Interviewer: The target is a class I SAM-dependent methyltransferase from the DPANN group, possibly a single domain: MTYYDEIADGYDDLHKEEQEKKLVLIKKLISPSKNDLLLDVGCGSGISTRFWDCDRVGIDPSQKLIEIAIDKDGKGRYLVGSAESMPFKNCEFDFVISVSAIHNFKDYVKGLQEMHRVGKGTFVFSVLKKSAKFSQIMQAIMMNFPVQRIIKQEKDVVFLATATLSKTKFPELSK

The starting nanobody, numbered sequentially along its chain, is: QVQLVESGGGLVQPGRSLRLSCAASGYILSDDFSAWYRQAPGKQRELVASILDEVFITYADSVKGRFTISRDNGKNTVYLQMNSLKPEDTAVYYCNVGVNEYWGQGTQVTVSS

Structure prediction before any mutation:
């Protein structure tokens, strides 16, 4: 109990400040209601998941990080799994987020495809700028999602993509 | 107060080149998102190229290697150099800054033999 609790607390404290800066920004972009369902892909220790007061699910390939997430958030549901093949139904989640995790996916194209599949149409991607894969990940996001906002943050670029605005075609020319 | 002035479109033969320009006023392009989109008759608008922080550049697969997006922050202008033009490049091209925030009125590019 004590050793893992001490490591869990230290890990959580180290990452909490960095993640909270990004999450404050993301909260300006999406506002899940209590009954909305949110998926956090690459959730790590769950900081970006438990931030939200809604039905929340986190998935991460690290069993150790998932154990921390479960310990810290008794109301969330957390699964050990990969982004590339998620055990969720099509169009299951009102919100799908991934915070500073996509660069670590084994296959980010498949991971993005799976996120698109399981989401109802609202996505937030926070992508680490210093990743060697950043330009390729941005390319995949911009080409495959209806991106509505791009916001630069200290370490990440944040993309908001929402299908709700997809029914709003390019406006007719105003004179 | 924000104004985007597009220019450089026209009618050209296949294999030729055009350079589109989008000069912004009332909006500073540096350190922000700029993009070119196009819409052909009967098709959805599609992203052609985008640039963020002068280093993060994306291209549609259909234009990769032929088109180049660039930005001159001193002139507050984003460009699209279009080489080896094909009939399927025929569309109205739109400048976008701030991701859906501001749009130009569009410039017609027609590639026809």
């Amino acid at each position: 109990m004590t050793y893992y609790d001490e490591i869990a607390d230290g890990y959580d404290d180290l990452h909490k400040e960095e993640q909270e800066k990004k999450l404050v920004l993301i909260k300006k972009l999406i506002s899940p209601s209590k009954n909305d369902l949110l998926l956090d892909v690459g959730c790590g220790s769950g900081i970006s998941t438990r931030f939200w007061d809604c039905d929340r699910v986190g998935i991460d390939p690290s069993q150790k990080l998932i154990e921390i997430a479960i310990d810290k958030d008794g109301k969330g549901r957390y699964l050990v799994g990969s982004a590339e093949s998620m055990p969720f139904k099509n169009c299951e989640f009102d919100f799908v987020i991934s915070v500073s995790a996509i660069h670590n996916f084994k296959d980010y194209v498949k991971g993005l495809q799976e996120m698109h599949r399981v989401g109802k149409g609202t996505f937030v991607f926070s992508v680490l700028k210093k990743s060697a894969k950043f330009s390729q990940i941005m390319q995949a996001i911009m080409m495959n999602f209806p991106v509505q906002r791009i916001i630069k943050q200290e370490k990440d670029v944040v993309f908001l993509a929402t299908a709700t605005l997809s029914k709003t075609k390019f406006p007719e020319l105003s004179k | 107060q924000v104004q985007l002035v597009e220019s450089g479109g026209g009618l050209v033969q296949p294999g030729r080149s055009l350079r589109l320009s989008c000069a912004a006023s009332g909006y500073i392009l540096s350190d922000d998102f700029s993009a070119w989109y196009r819409q052909a008759p009967g098709k959805q608008r599609e992203l052609v190229a985008s640039i963020l922080d002068e280093v993060f550049i994306t291209y549609a697969d259909s234009v990769k290697g032929r088109f180049t997006i660039s930005r001159d922050n001193g002139k507050n202008t984003v460009y699209l150099q279009m080489n080896s033009l094909k009939p399927e490049d025929t569309a109205v091209y739109y400048c976008n800054v701030g991701v859906n925030e501001y749009w130009g009125q569009g410039t017609q590019v027609t590639v026809s033999s």

Designer: All structures and binding outcomes here are computed, and none is measured.

Interviewer: The first trial changes the binder's Ile57 to Lys and Tyr59 to Asp, in CDR2. Stronger or weaker?

Designer: Stronger, by prediction, so this becomes the parent. Position 57 has no steady contact either way. Asp59 only grazes target Ser135, giving up Tyr59's backbone hydrogen bond to target Gln139, which binder Leu47 now meets. These contacts don't explain the gain.

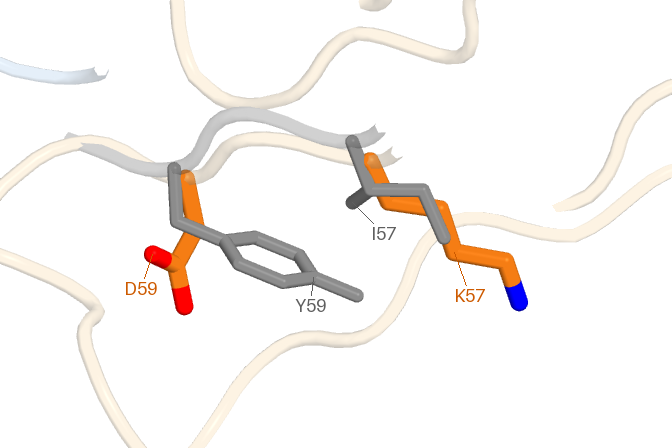
Ile57 to Lys and Tyr59 to Asp, with old side chains gray, new ones orange, and no target residue (blue in other close-ups) near enough to draw. These views use one predicted model apiece and draw its polar contacts as dashes; a bond that most other predictions lack is treated as absent in the text.

Interviewer: Are Phe33 to Tyr, in CDR1, and Thr58 to Ser, in CDR2, an upgrade or a downgrade?

Designer: A predicted downgrade. Tyr33 keeps the target's Met142 and Ile150 but loses Met138, while position 58 trades target Phe134 for Gln139. Adding a hydroxyl and removing a methyl may suit this greasy surface poorly.

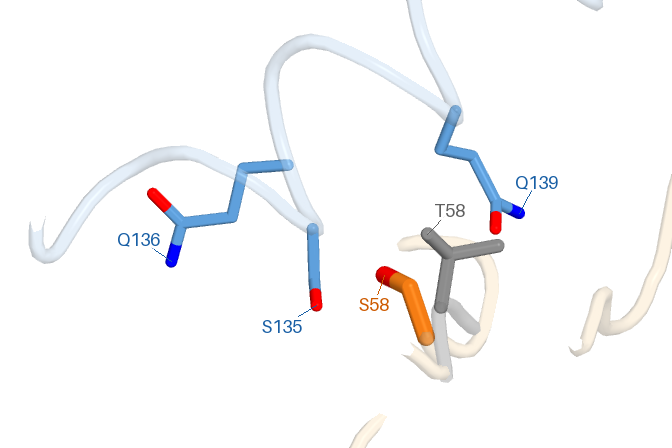
Thr58 to Ser beside target Ser135, Gln136 and Gln139.

Interviewer: Do Phe33 to His and, in CDR2, Leu52 to Val weaken binding?

Designer: Yes, greatly, in the prediction. No reliable pose emerges. Phe33 lies against the target's Met138, Met142 and Ile150, and Leu52 against its Lys152 and Val157. A more polar ring and a shorter side chain may cover these less well.

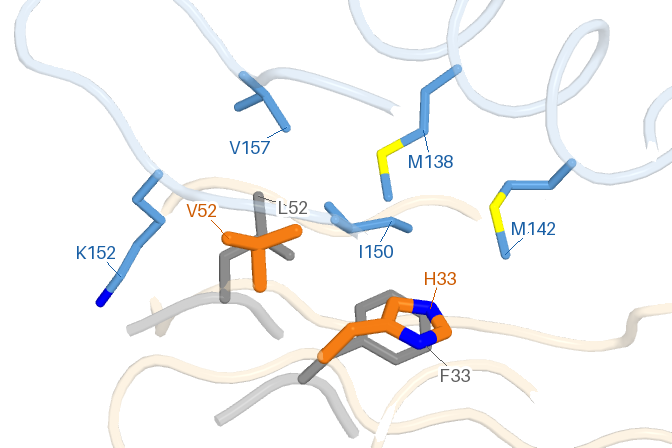
Phe33 to His and Leu52 to Val near target Met138, Met142, Ile150, Lys152 and Val157.

Interviewer: What do Val55 to Asp and Asp59 to Pro, both in CDR2, do to affinity?

Designer: They raise predicted affinity, and both carry forward. Position 55 still has no steady contact, but Pro59 turns a faint touch on target Ser135 into a backbone hydrogen bond. Binder Phe56 also gains the target's Lys152 and Val157. Proline may steady the backbone, though its effect isn't isolated.

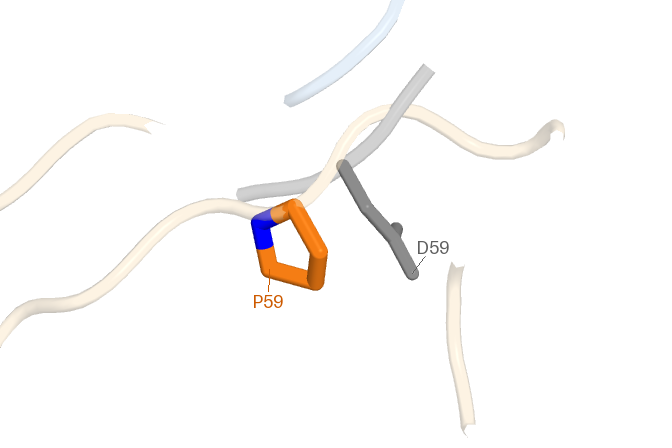
Asp59 to Pro, with no target residue close enough to draw.

Interviewer: Give me a call on Phe56 to Trp and Pro59 to Thr: keep, cut or indifferent?

Designer: Cut; predicted binding falls sharply. Trp56 retains target Phe134 and gains Met138, but loses Lys129, Lys152 and Val157, perhaps because the larger ring fits differently. Thr59 drops the bond to target Ser135 and just brushes Gln139.

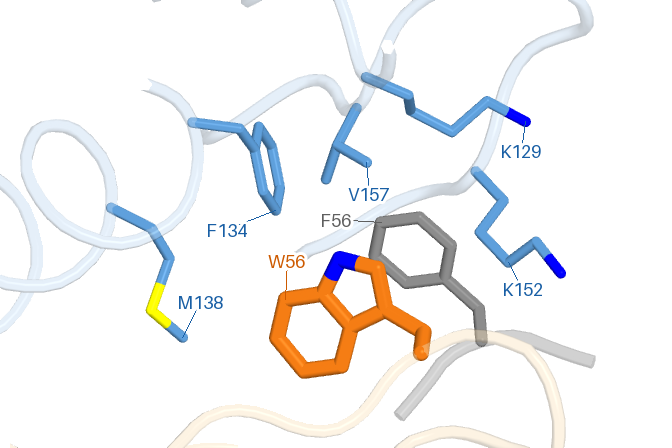
Phe56 to Trp among target Lys129, Phe134, Met138, Lys152 and Val157.

Interviewer: Take Leu52 to Tyr, Asp55 to Glu and, in CDR3, Asn100 to Thr. Stronger or weaker than the parent?

Designer: Far weaker, as modelled, with no dependable placement. In the parent, Leu52 rests against the target's Ile150 and Val157, where tyrosine may be too bulky. Asp55 has no steady partner, and Asn100 only skims the target around Val147 and Lys167.

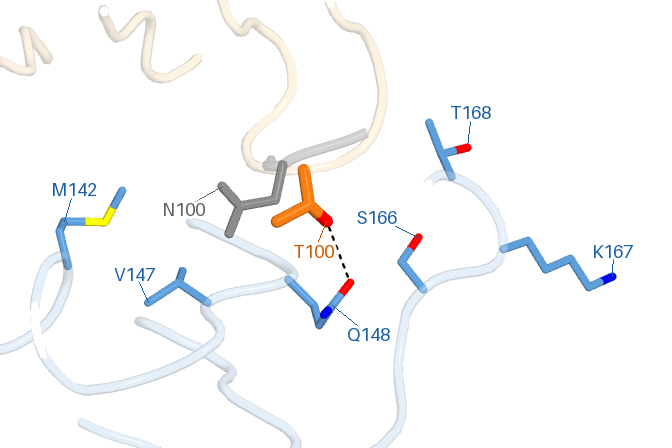
Asn100 to Thr near target Met142, Val147, Gln148, Lys167 and Thr168.

Interviewer: Upgrade or downgrade for Ser50 to Tyr, in CDR2, and Val99 to Asp, in CDR3?

Designer: A large predicted downgrade, leaving the pose uncertain. Ser50 sits lightly against target Met138, possibly without room for a ring. Val99 nestles against the target's Val147, Gln148 and Ile150, where burying a charge is probably costly.

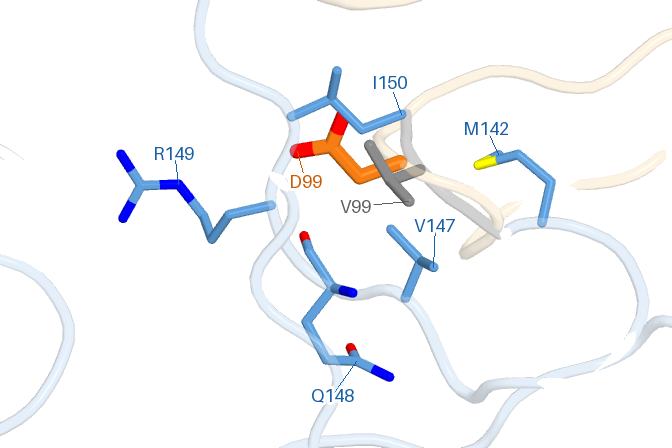
Val99 to Asp near target Val147, Gln148 and Ile150.

Interviewer: Do Asp53 to Leu, in CDR2, and Pro59 to Val weaken binding?

Designer: Yes, the prediction worsens, and the pose shifts. Leu53 touches the target's Lys129 and Lys152 but cannot form aspartate's salt bridge to Lys152, which binder Asp31 takes up. Val59's backbone bonds to target Gln139 instead of Ser135. Binder framework residues Tyr37 and Arg45 lose target Met143.

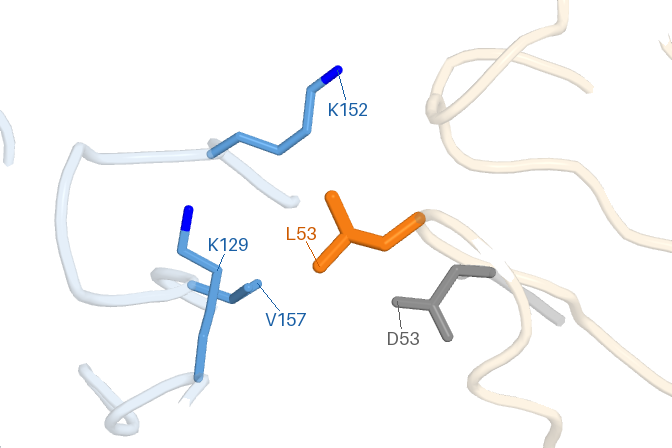
Asp53 to Leu beside target Lys129, Lys152 and Val157.

Interviewer: What happens to affinity with just Leu52 to Val and Asn100 to Thr?

Designer: Predicted affinity drops steeply, and no convincing complex forms. Valine may be too short to reach the target's Ile150 and Val157 as leucine does. Asn100's contacts are light, but neither mutation appears alone, so either could matter.

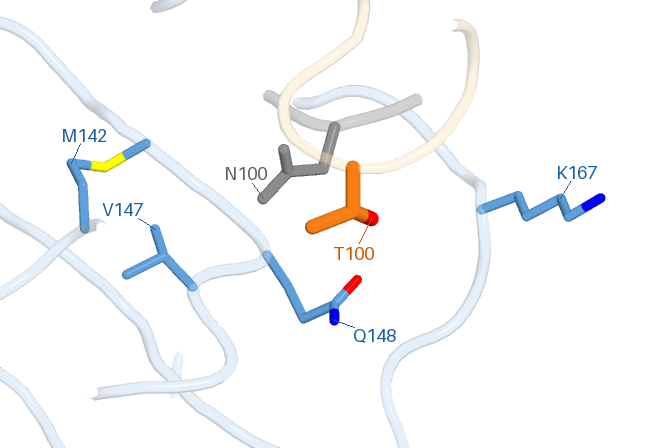
Asn100 to Thr near target Met142, Val147, Gln148 and Lys167.

Interviewer: Your call on Ser50 to Met and Asp55 to Glu?

Designer: Cut; modelled binding worsens. Glu55, like aspartate, finds no steady partner. Met50 expands serine's light contact to cover the target's Met138, Gln139 and Met142, yet binder Tyr37 and Arg45 lose target Met143, and binder Leu47 loses target Met142. Extra bulk may displace the framework.

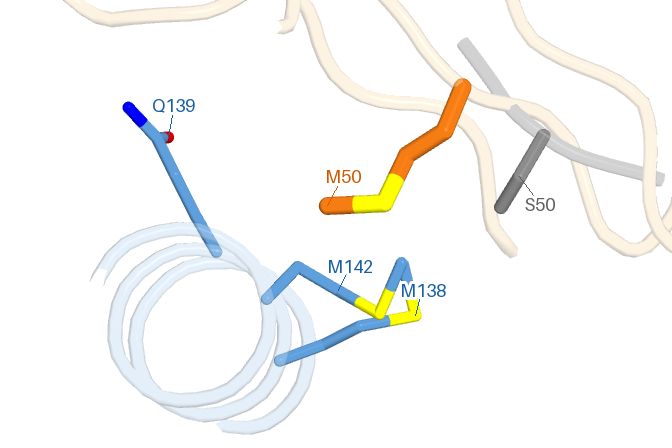
Ser50 to Met against target Met138, Gln139 and Met142.

Interviewer: Stronger or weaker with Phe33 to Met and Phe56 to Leu?

Designer: Neither; predicted binding is about equal, and the parent stays. Met33 preserves contact with the target's Met142 and Ile150. Leu56 holds target Lys129 and Phe134 but releases Lys152 and Val157, and binder Pro59's hydrogen bond disappears. Hydrophobic side chains seem sufficient here, even without rings.

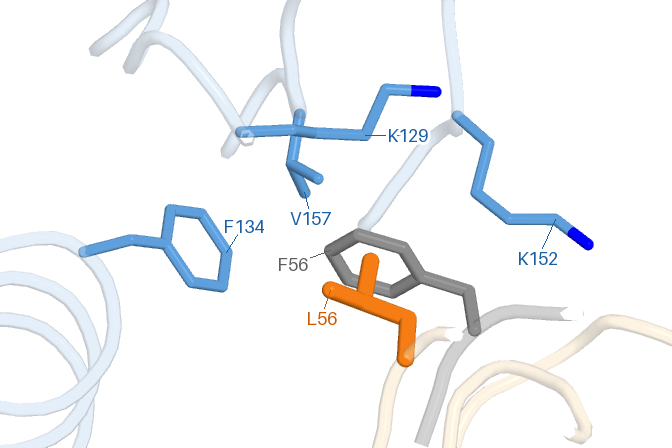
Phe56 to Leu near target Lys129, Phe134, Lys152 and Val157.

Interviewer: Is Phe33 to Met with Pro59 to Asn an upgrade or a downgrade?

Designer: A large computed downgrade. Met33 keeps the target's Met142 and Ile150 and adds Met138. Asn59 loses the backbone bond, only grazing target Ser135 and Gln139, and binder Leu52 leaves target Ile150. Since Met33 is tolerated alongside Leu56, suspicion falls on removing proline.

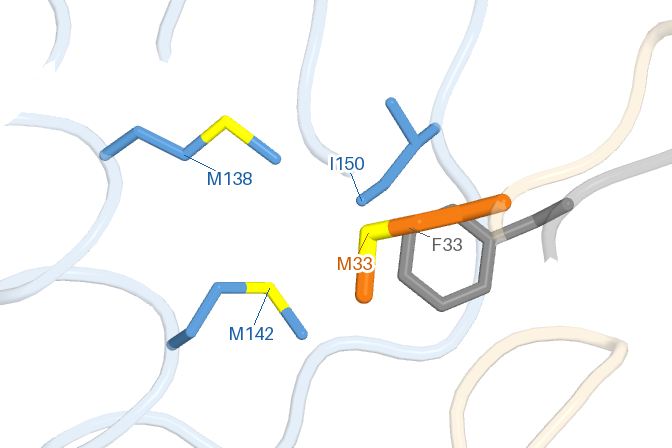
Phe33 to Met against target Met138, Met142 and Ile150.

Interviewer: Do Phe56 to Tyr, Val99 to Glu and, in CDR3, Glu101 to Leu weaken binding?

Designer: Yes, severely by prediction, with no trustworthy pose. Glu99 again brings charge toward the target's Val147 and Ile150, a plausible cause. Tyr56 adds a hydroxyl near target Phe134, and the fate of Glu101's backbone bond to target Thr168 is unknown.

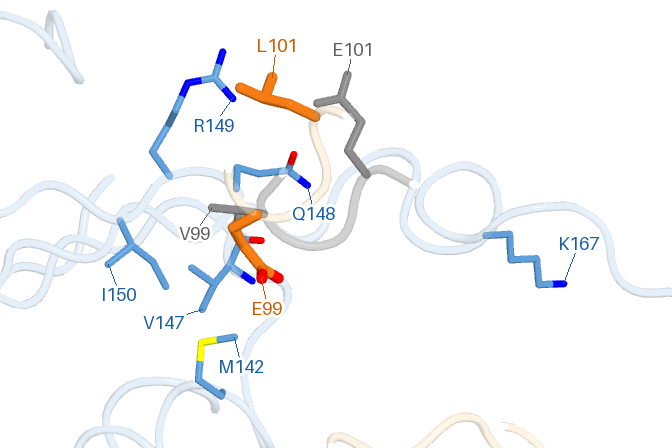
Val99 to Glu and Glu101 to Leu near target Val147, Gln148, Ile150 and Lys167.

Interviewer: What do Asp53 to Glu, Pro59 to Lys and Glu101 to Tyr do to affinity?

Designer: They reduce predicted affinity. Glu53 preserves the salt bridge to target Lys152, and Tyr101 the backbone bond to target Thr168. Lys59 loses steady contact, and binder Asp61 leaves target Gln136, so the visible damage centers near position 59.

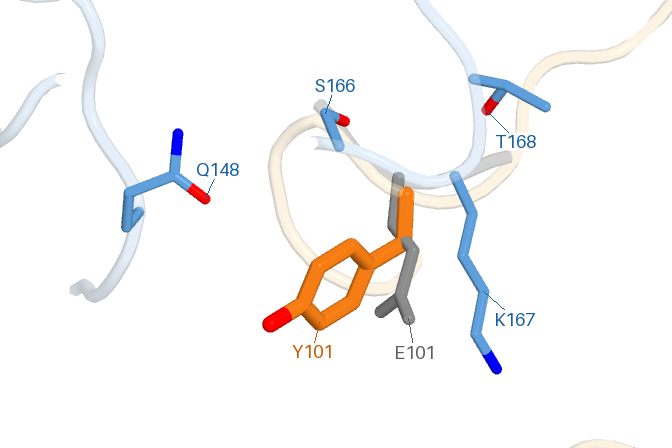
Glu101 to Tyr near target Gln148, Ser166, Lys167 and Thr168.

Interviewer: Keep or cut Ser50 to Asp and Asp53 to Ser?

Designer: Cut; predicted binding is far worse, and the pose is unresolved. The pair puts a charge beside the target's nonpolar Met138 and removes the one paired with its Lys152. Both could hurt.

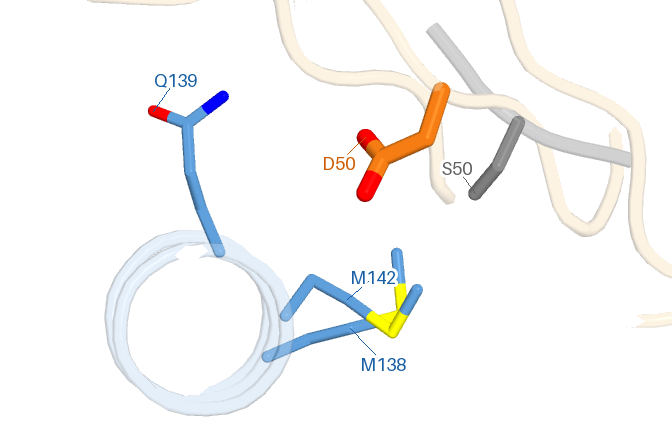
Ser50 to Asp near target Met138, Gln139 and Met142.

Interviewer: Across the CDRs, take Ser30 to Gly, Glu54 to Asn and Gly98 to Asp. Stronger or weaker?

Designer: Stronger, as predicted, and all three carry forward. Positions 30 and 54 have no steady contact before or after, while Asp98 newly brushes target Lys167. Binder Asp55 gains a salt bridge to target Lys152, as binder Phe56 withdraws from it. Better charge pairing may explain the gain, though no single mutation can be credited.

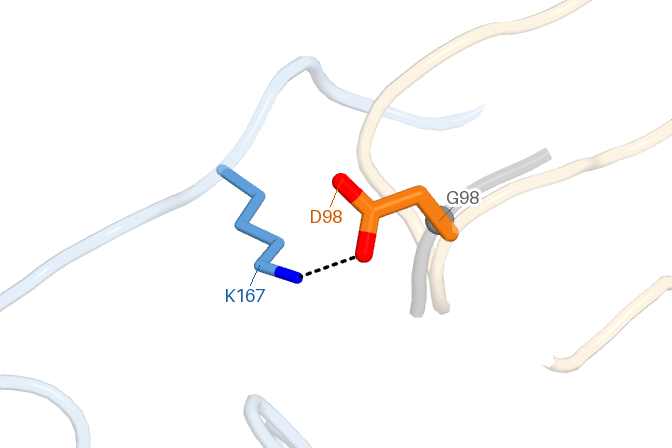
Gly98 to Asp beside target Lys167.

Interviewer: Which design is best overall?

Designer: That one, combining Gly30, Asn54, Asp55, Lys57, Pro59 and Asp98. Its modelled interface is confident, and it is predicted to bind far better than the start: QVQLVESGGGLVQPGRSLRLSCAASGYILGDDFSAWYRQAPGKQRELVASILDNDFKTPADSVKGRFTISRDNGKNTVYLQMNSLKPEDTAVYYCNVDVNEYWGQGTQVTVSS

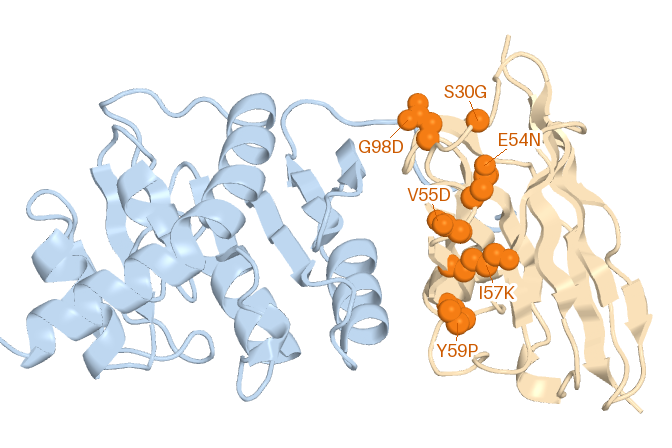
The final complex, with the target pale blue, the binder pale orange and side chains differing from the start as orange spheres.

Interviewer: What does this target want from a binder?

Designer: The predictions favor hydrophobic side chains at binder position 33, against the target's Met138, Met142 and Ile150; at 56, against its Lys129, Phe134 and Val157; and at 99, against its Val147 and Ile150. They also favor leucine at 52, a small serine at 50, and aspartates at 53 and 55 facing target Lys152. Proline is preferred at 59, where the backbone bonds to target Ser135. The binder's framework contributes too, with Tyr37, Arg45, Tyr94 and Trp103 gathering around target Phe170.

The predictions disfavor charge at 99, bulk or charge at 50, more polar or larger rings at 33 and 56, removing the acid at 53, and replacing Leu52 or Pro59. Because every trial combines mutations, each preference is an inference.